Scientist: Which surface does the binder cover? The target is a nicotinamidase from Coprothermobacter: MIDFQPTDGLIVVDIQRDFCPGGTLAVPQGDEIIDVVNRIIKKAEEAGSVIVYTRDWHPENHLSFKAYGGIWPPHCVQWTPGAEFHPQLYLSEKGIILDKGTHPEFEAYSGFQGTGLHQIFKDRGVNRVFVVGLATDYCVKETAVDALRYRYETFVVADAVKGVNVNPDDSQKALQHIEDMGGKVILSQELLP
The starting design is a 63-residue minibinder: MLYQITYLKVGDDVYEVDVHRDDDGTYEAYVYDANGEELADPFRDKDRDTVIKRVHEFLEERQ

Here is the predicted structure of the unmutated complex.
Amino acid sequence: MIDFQPTDGLIVVDIQRDFCPGGTLAVPQGDEIIDVVNRIIKKAEEAGSVIVYTRDWHPENHLSFKAYGGIWPPHCVQWTPGAEFHPQLYLSEKGIILDKGTHPEFEAYSGFQGTGLHQIFKDRGVNRVFVVGLATDYCVKETAVDALRYRYETFVVADAVKGVNVNPDDSQKALQHIEDMGGKVILSQELLP
Amino acid sequence: MLYQITYLKVGDDVYEVDVHRDDDGTYEAYVYDANGEELADPFRDKDRDTVIKRVHEFLEERQ
Repeated sequence: MIDFQPTDGLIVVDIQRDFCPGGTLAVPQGDEIIDVVNRIIKKAEEAGSVIVYTRDWHPENHLSFKAYGGIWPPHCVQWTPGAEFHPQLYLSEKGIILDKGTHPEFEAYSGFQGTGLHQIFKDRGVNRVFVVGLATDYCVKETAVDALRYRYETFVVADAVKGVNVNPDDSQKALQHIEDMGGKVILSQELLP
Repeated sequence: MLYQITYLKVGDDVYEVDVHRDDDGTYEAYVYDANGEELADPFRDKDRDTVIKRVHEFLEERQ
């Protein structure tokens, strides 16, 4: 049993309409994690943990889009409904929204890359982080990897993430990579009595 | 309290926009250059998206 602390950071990665069923880059069954993610958010909130919601917030000409040399369809385009958080996601009033991937030539899978996330956590005394959201094999993985590089004790909640799985084993490989770097992969039951 | 951080590219420069939300629900946006210097008095609006767009217009006019 792991209890959230005020010195914990919860990173809720990219639970946006375009990454869920019906979106332009849907993670299959990606919306199925939202109930357990909401329960984790509320637990963290009760404990006074720092809660950060990352979102992709791309211009129309983002380098990750196929028309501009990337591999993805257009997604999470600034000022469109697809970039909005999924309507069932619990948005804590104490949470901070952190936009990423905001200009055309800059890809930021990681919530740390090119953002103030590390500074937010340092200013608030965070030394342990928990990562949930979408997608296991992309933004979740890269965020967890960067947290480990910054020397945070890092947890990924396996039943609160969902992968794209362009290749069938991509999620499993992402979680293994995180563990190989010293991260901890847990189940939500360790946070939720 | 701090509500949102976003980033705007105007010309070759990237600006950080820190959006706070007051007790009455008004959004207040602070804009910083790459050196962390605040570039103007904060922008205020009742609509979050409008306050960010006003920052963007301000930055475009500075070019």

Colleague: It covers an exposed strand, the loops around it and part of a helix. The binder's first strand pairs with the target backbone at Ile97 and Asp99, while the binder's helix rests on target Trp79. All structures and outcomes here are computed, with no experiment behind them.

Scientist: Before I order Leu2→Gln with Tyr3→His, does the pair hurt binding?

Colleague: Yes, predicted binding suffers badly. Leu2 packs against target Ile96, whereas Gln2 only grazes target Glu93. His3 keeps the backbone hydrogen bond to target Ile97, but its packing moves from there to Ile96. Poorer hydrophobic cover may be the cause, though neither mutation can be blamed alone.

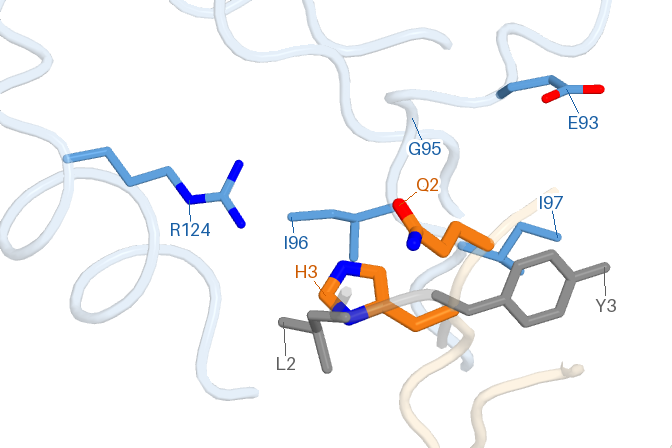
Leu2→Gln and Tyr3→His near target Ile96 and Ile97, with old side chains gray, new ones orange and target residues blue. In every panel, a dashed line is a polar contact in that particular model; a bond that most other predictions lack is treated as absent in the text.

Scientist: Would Arg21→Glu bind better or worse than the running best?

Colleague: Far worse, by prediction. Arg21, on the binder's second strand, lightly touches target Glu93; Glu21 makes no lasting contact. Charge repulsion plausibly disturbs the first strand, where Leu2, Tyr3 and Tyr7 each lose a packing partner, although other contacts form.

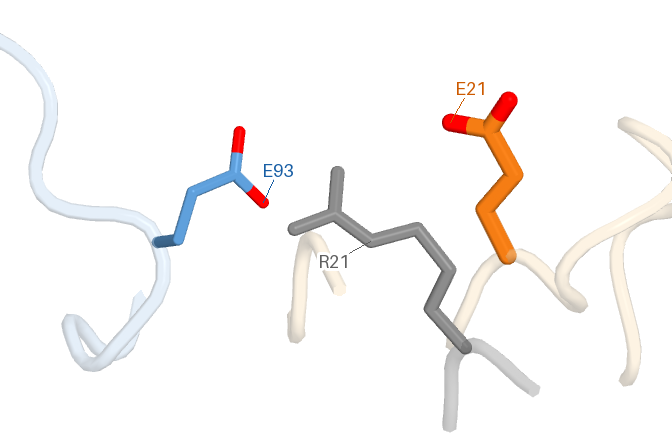
Arg21→Glu beside target Glu93.

Scientist: How should Met1→Arg rank against the running best?

Colleague: Above it in predicted binding, so we keep it. Met1 only brushes target Glu93 and Lys94. Arg1 packs against Lys94 and hydrogen-bonds to the backbone of Glu93 and Gly95. Its long, hydrogen-donating side chain may tether the binder's loose end.

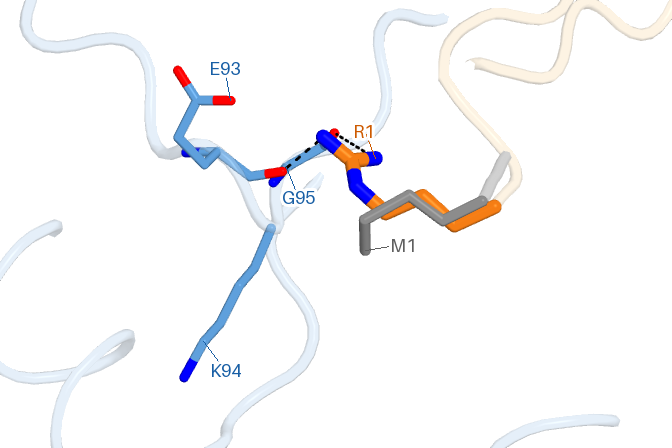
Met1→Arg with target Glu93, Lys94 and Gly95.

Scientist: Does Tyr7→Asn cost us binding?

Colleague: Yes, the predicted loss is large. Tyr7 lies against target Thr102 and Thr115 and hydrogen-bonds to Thr102 and the Gly116 backbone. Asn7 retains only the Thr102 packing, probably lacking the reach for more. Binder Ile5 also comes off target Ile120.

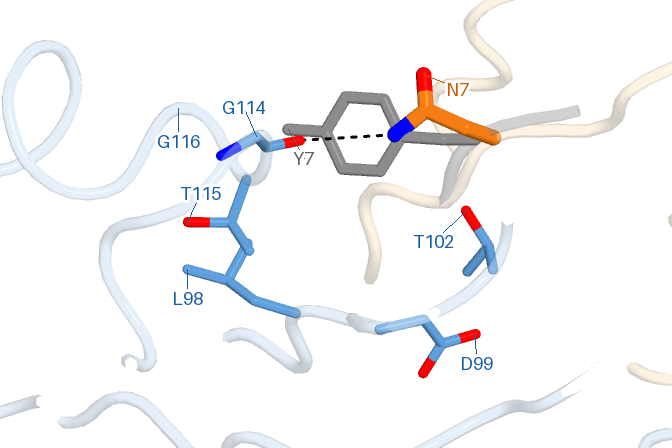
Tyr7→Asn near target Thr102, Thr115 and Gly116.

Scientist: Is Gln4→Tyr with Asp49→Ile better or worse?

Colleague: Worse in the model. Tyr4 keeps glutamine's contacts with target Ile97 and Asp99 and adds a hydrogen bond to target Arg55. On the binder's helix, Ile49 touches target Trp79 as Asp49 does, but binder Ile52 and Lys53 lose that ring. The helix may sit less well, though this variant cannot separate the mutations.

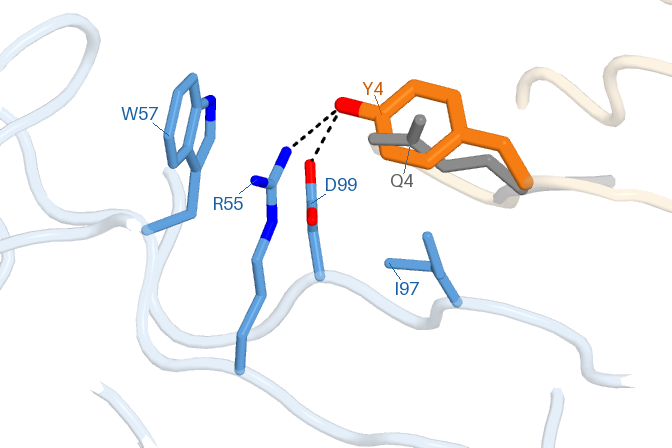
Gln4→Tyr near target Arg55, Ile97 and Asp99.

Scientist: Where does Tyr27→Phe rank?

Colleague: About level in predicted binding, and it isn't kept. On the binder's third strand, neither ring makes sustained contact with the target, so the hydroxyl seems to matter little.

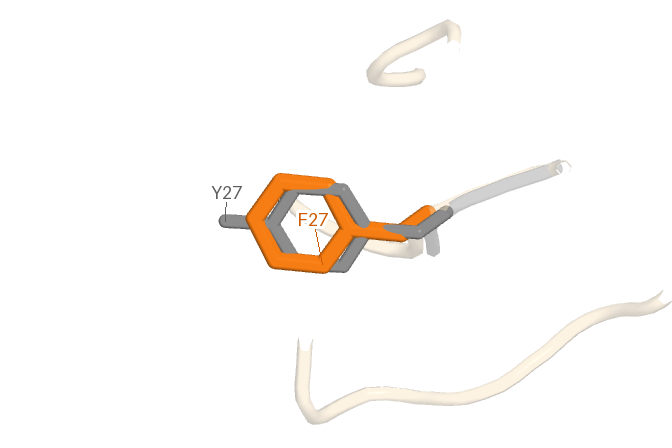
Tyr27→Phe, with no target residue close enough to be drawn.

Scientist: Would ordering Ile5→Leu mean giving up binding?

Colleague: Yes, a great deal, the model says. Leu5 preserves the strand pairing and the packing on target Leu98, but misses target Ile120. Binder Tyr7 also loses its hydrogen bond to target Gly116. The two isomers branch differently, so shape appears to count as well as hydrophobicity.

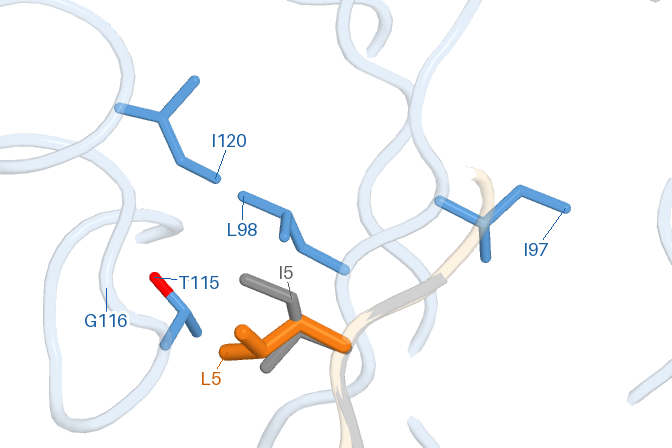
Ile5→Leu near target Leu98 and Ile120.

Scientist: Would Tyr7→Ala do better or worse than the running best?

Colleague: Worse, as modelled. Ala7 still touches target Thr102 but leaves Thr115 and Gly116. The binder shifts, gaining a backbone hydrogen bond to target Trp57 while Ile5 loses target Ile120. The missing ring probably lets it slide, though the contacts don't explain why alanine costs less than asparagine.

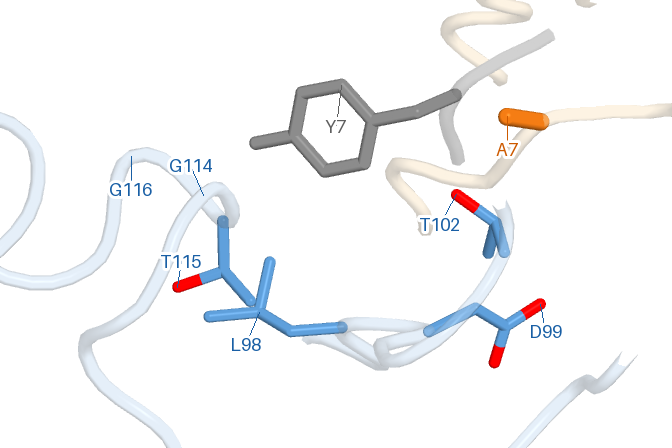
Tyr7→Ala near target Thr102, Thr115 and Gly116.

Scientist: How does Gln4→Met with Arg21→Glu rank?

Colleague: Far below the running best in predicted binding, with no reliable placement on the target. Methionine cannot replace glutamine's hydrogen bond to target Asp99, but Arg21→Glu is already very damaging alone, so this says little about Met4.

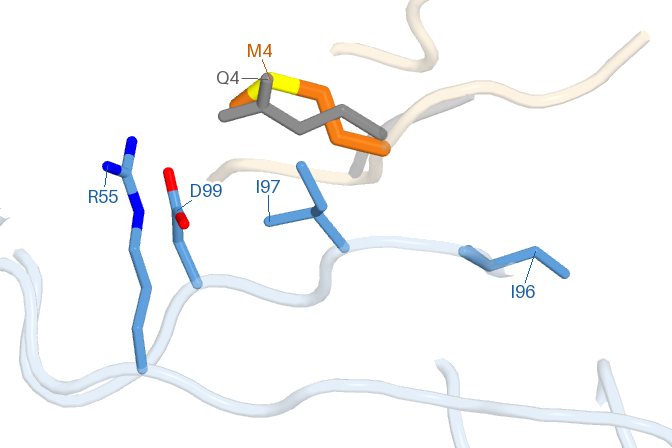
Gln4→Met near target Ile97 and Asp99, with the variant laid onto the earlier design's pose.

Scientist: Does Gln4→Tyr hurt on its own?

Colleague: No, it's predicted to be essentially neutral, so Gln4 stays. Tyr4 again adds a hydrogen bond to target Arg55 and packing on Asp99, for no net gain. That points to Asp49→Ile as the liability in the earlier pair.

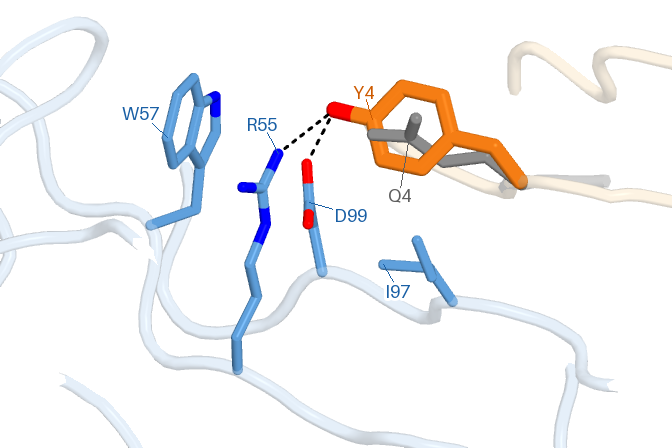
Gln4→Tyr beside target Arg55, Trp57, Ile97 and Asp99.

Scientist: Is Leu2→Arg better or worse?

Colleague: Far worse by prediction, and the model cannot settle on a pose. Arginine replaces the leucine covering target Ile96 with a charged group, presumably a poor match for that hydrophobic spot.

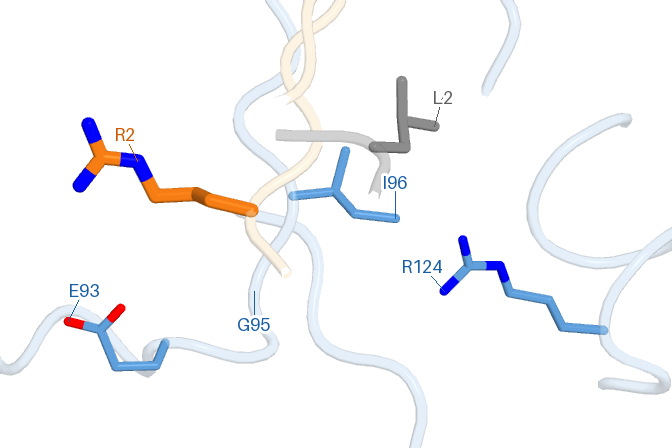
Leu2→Arg near target Ile96 and Arg124, with the variant laid onto the earlier design's pose.

Scientist: Where would you rank Gln4→His?

Colleague: Above the running best in computed binding, so it joins Arg1. His4 keeps the packing on target Ile97 and the hydrogen bond to Asp99, and also packs against Asp99. A compact polar ring may fit well here, but tyrosine makes those contacts too, so they don't fully explain the gain.

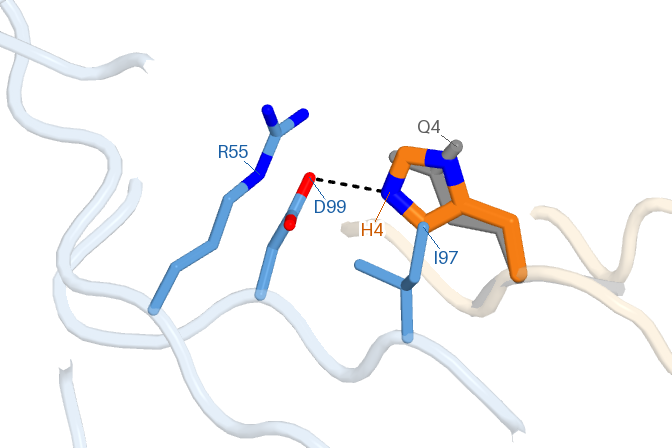
Gln4→His with target Arg55, Ile97 and Asp99.

Scientist: Before I order Arg1→Leu with Tyr7→His, is there a binding penalty?

Colleague: Yes, predicted binding drops. Arg1 only skims the target in the running best, while Leu1 packs against target Tyr53, Leu91, Gly95 and Ile97. However, His7 makes just glancing contacts and lacks tyrosine's bond to target Gly116, and binder Ile5 loses target Ile120. That resembles the other Tyr7 replacements, but Leu1's share is unknown.

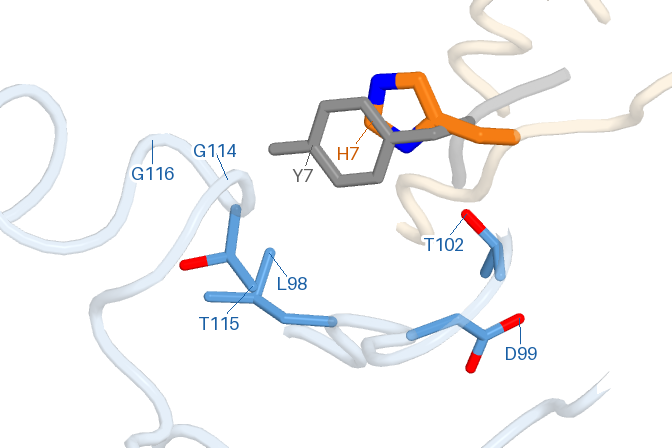
Tyr7→His near target Thr102, Gly114 and Gly116.

Scientist: With His4 in place, would Tyr7→Asn bind better or worse than the running best?

Colleague: Far worse, according to the prediction. Asn7 hydrogen-bonds to target Thr102 and, through its backbone, to Trp57, but misses Thr115 and Gly116. Binder Ile5 loses target Ile120, and binder Lys9 loses target His103 and Glu105. The new bonds apparently cannot replace the ring.

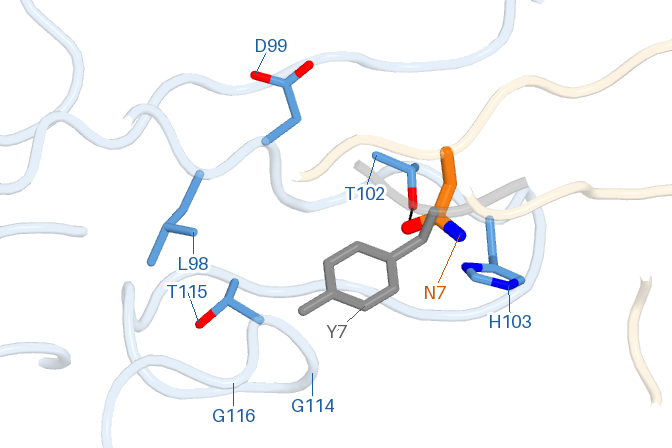
Tyr7→Asn near target Thr102, His103, Thr115 and Gly116.

Scientist: How should Lys9→Tyr with Val14→Asn rank?

Colleague: Higher in predicted binding, and both are carried forward. Lys9 packs on target His103 and forms a salt bridge with Glu105; Tyr9 trades that bridge for packing across His103 and Pro104. Asn14 only brushes His103, where Val14 packs. Binder Leu8 gains target Trp57, while Tyr7 loses its backbone bond to Thr102. A ring may suit this loop better than an exposed salt bridge, but neither mutation is tested alone.

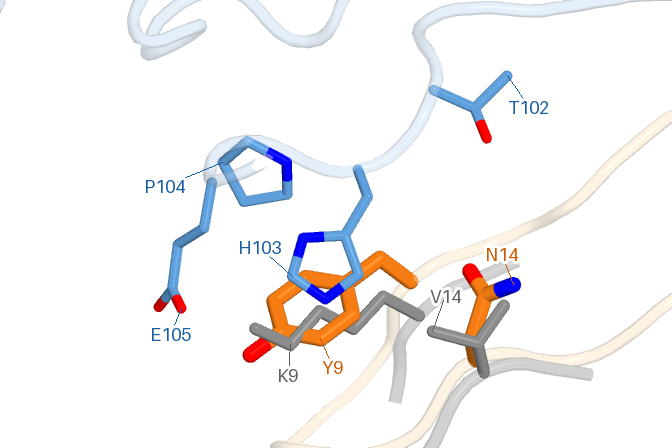
Lys9→Tyr and Val14→Asn by target Thr102, His103, Pro104 and Glu105.

Scientist: Does Ile5→Met with Asp49→Phe weaken binding?

Colleague: Yes, in the model it does. Met5, like leucine, keeps the strand pairing and target Leu98 but misses Ile120, and binder Tyr7 loses target Thr115 and Gly116. Phe49 packs on target Trp79, as Asp49 already does. Either mutation could contribute.

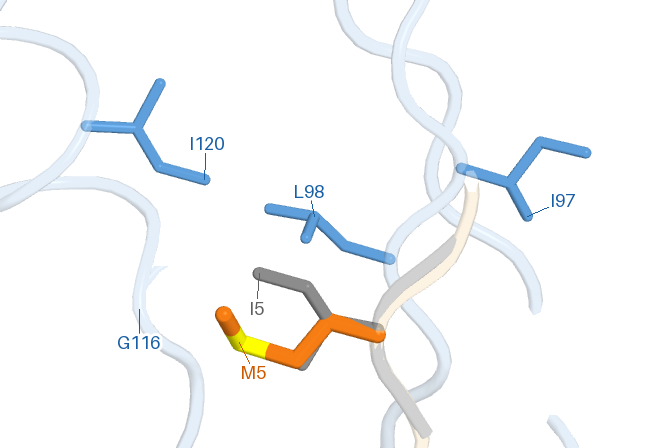
Ile5→Met near target Leu98, Gly116 and Ile120.

Scientist: Which design comes out best overall?

Colleague: The one carrying Met1→Arg, Gln4→His, Lys9→Tyr and Val14→Asn: RLYHITYLYVGDDNYEVDVHRDDDGTYEAYVYDANGEELADPFRDKDRDTVIKRVHEFLEERQ
Its predicted binding is far better than the starting design's, and its interface is modelled with confidence. Binder Arg21 now forms a salt bridge with target Glu93, while Arg1's early hydrogen bonds do not persist, leaving the reason for its benefit uncertain.

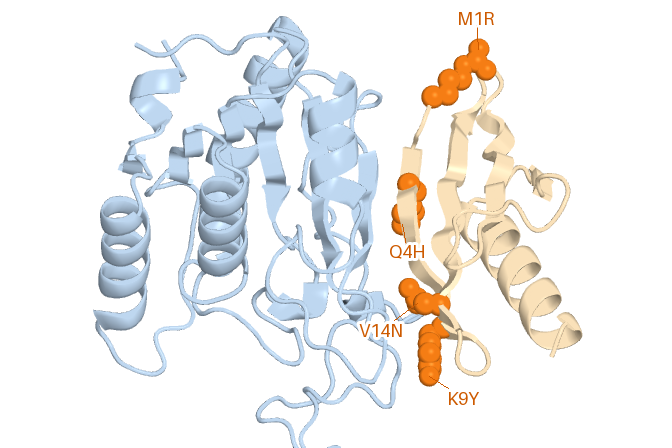
The whole final complex, with the target pale blue, the binder pale orange and side chains that differ from the start as orange spheres.

Scientist: So what does this target want from a binder?

Colleague: The predictions favor a strand paired with target Ile97 and Asp99, held by well-fitted side chains. Binder position 5 does best with isoleucine, reaching target Leu98 and Ile120, and position 7 with tyrosine, spanning target Thr102, Thr115 and Gly116. Those two seem to support each other, since replacing either disturbs the other's contacts.

Around them, the predictions favor leucine at 2 against target Ile96, histidine at 4 against Asp99, and arginine at 1 and 21 near Glu93. Tyrosine at 9, against target His103 and Pro104, is favored in combination with asparagine at 14. The binder's helix covers target Trp79, with no sign that a hydrophobic residue at 49 helps.

They argue against smaller side chains at 7, differently shaped hydrophobic ones at 5, polar or charged ones at 2, and a negative charge at 21.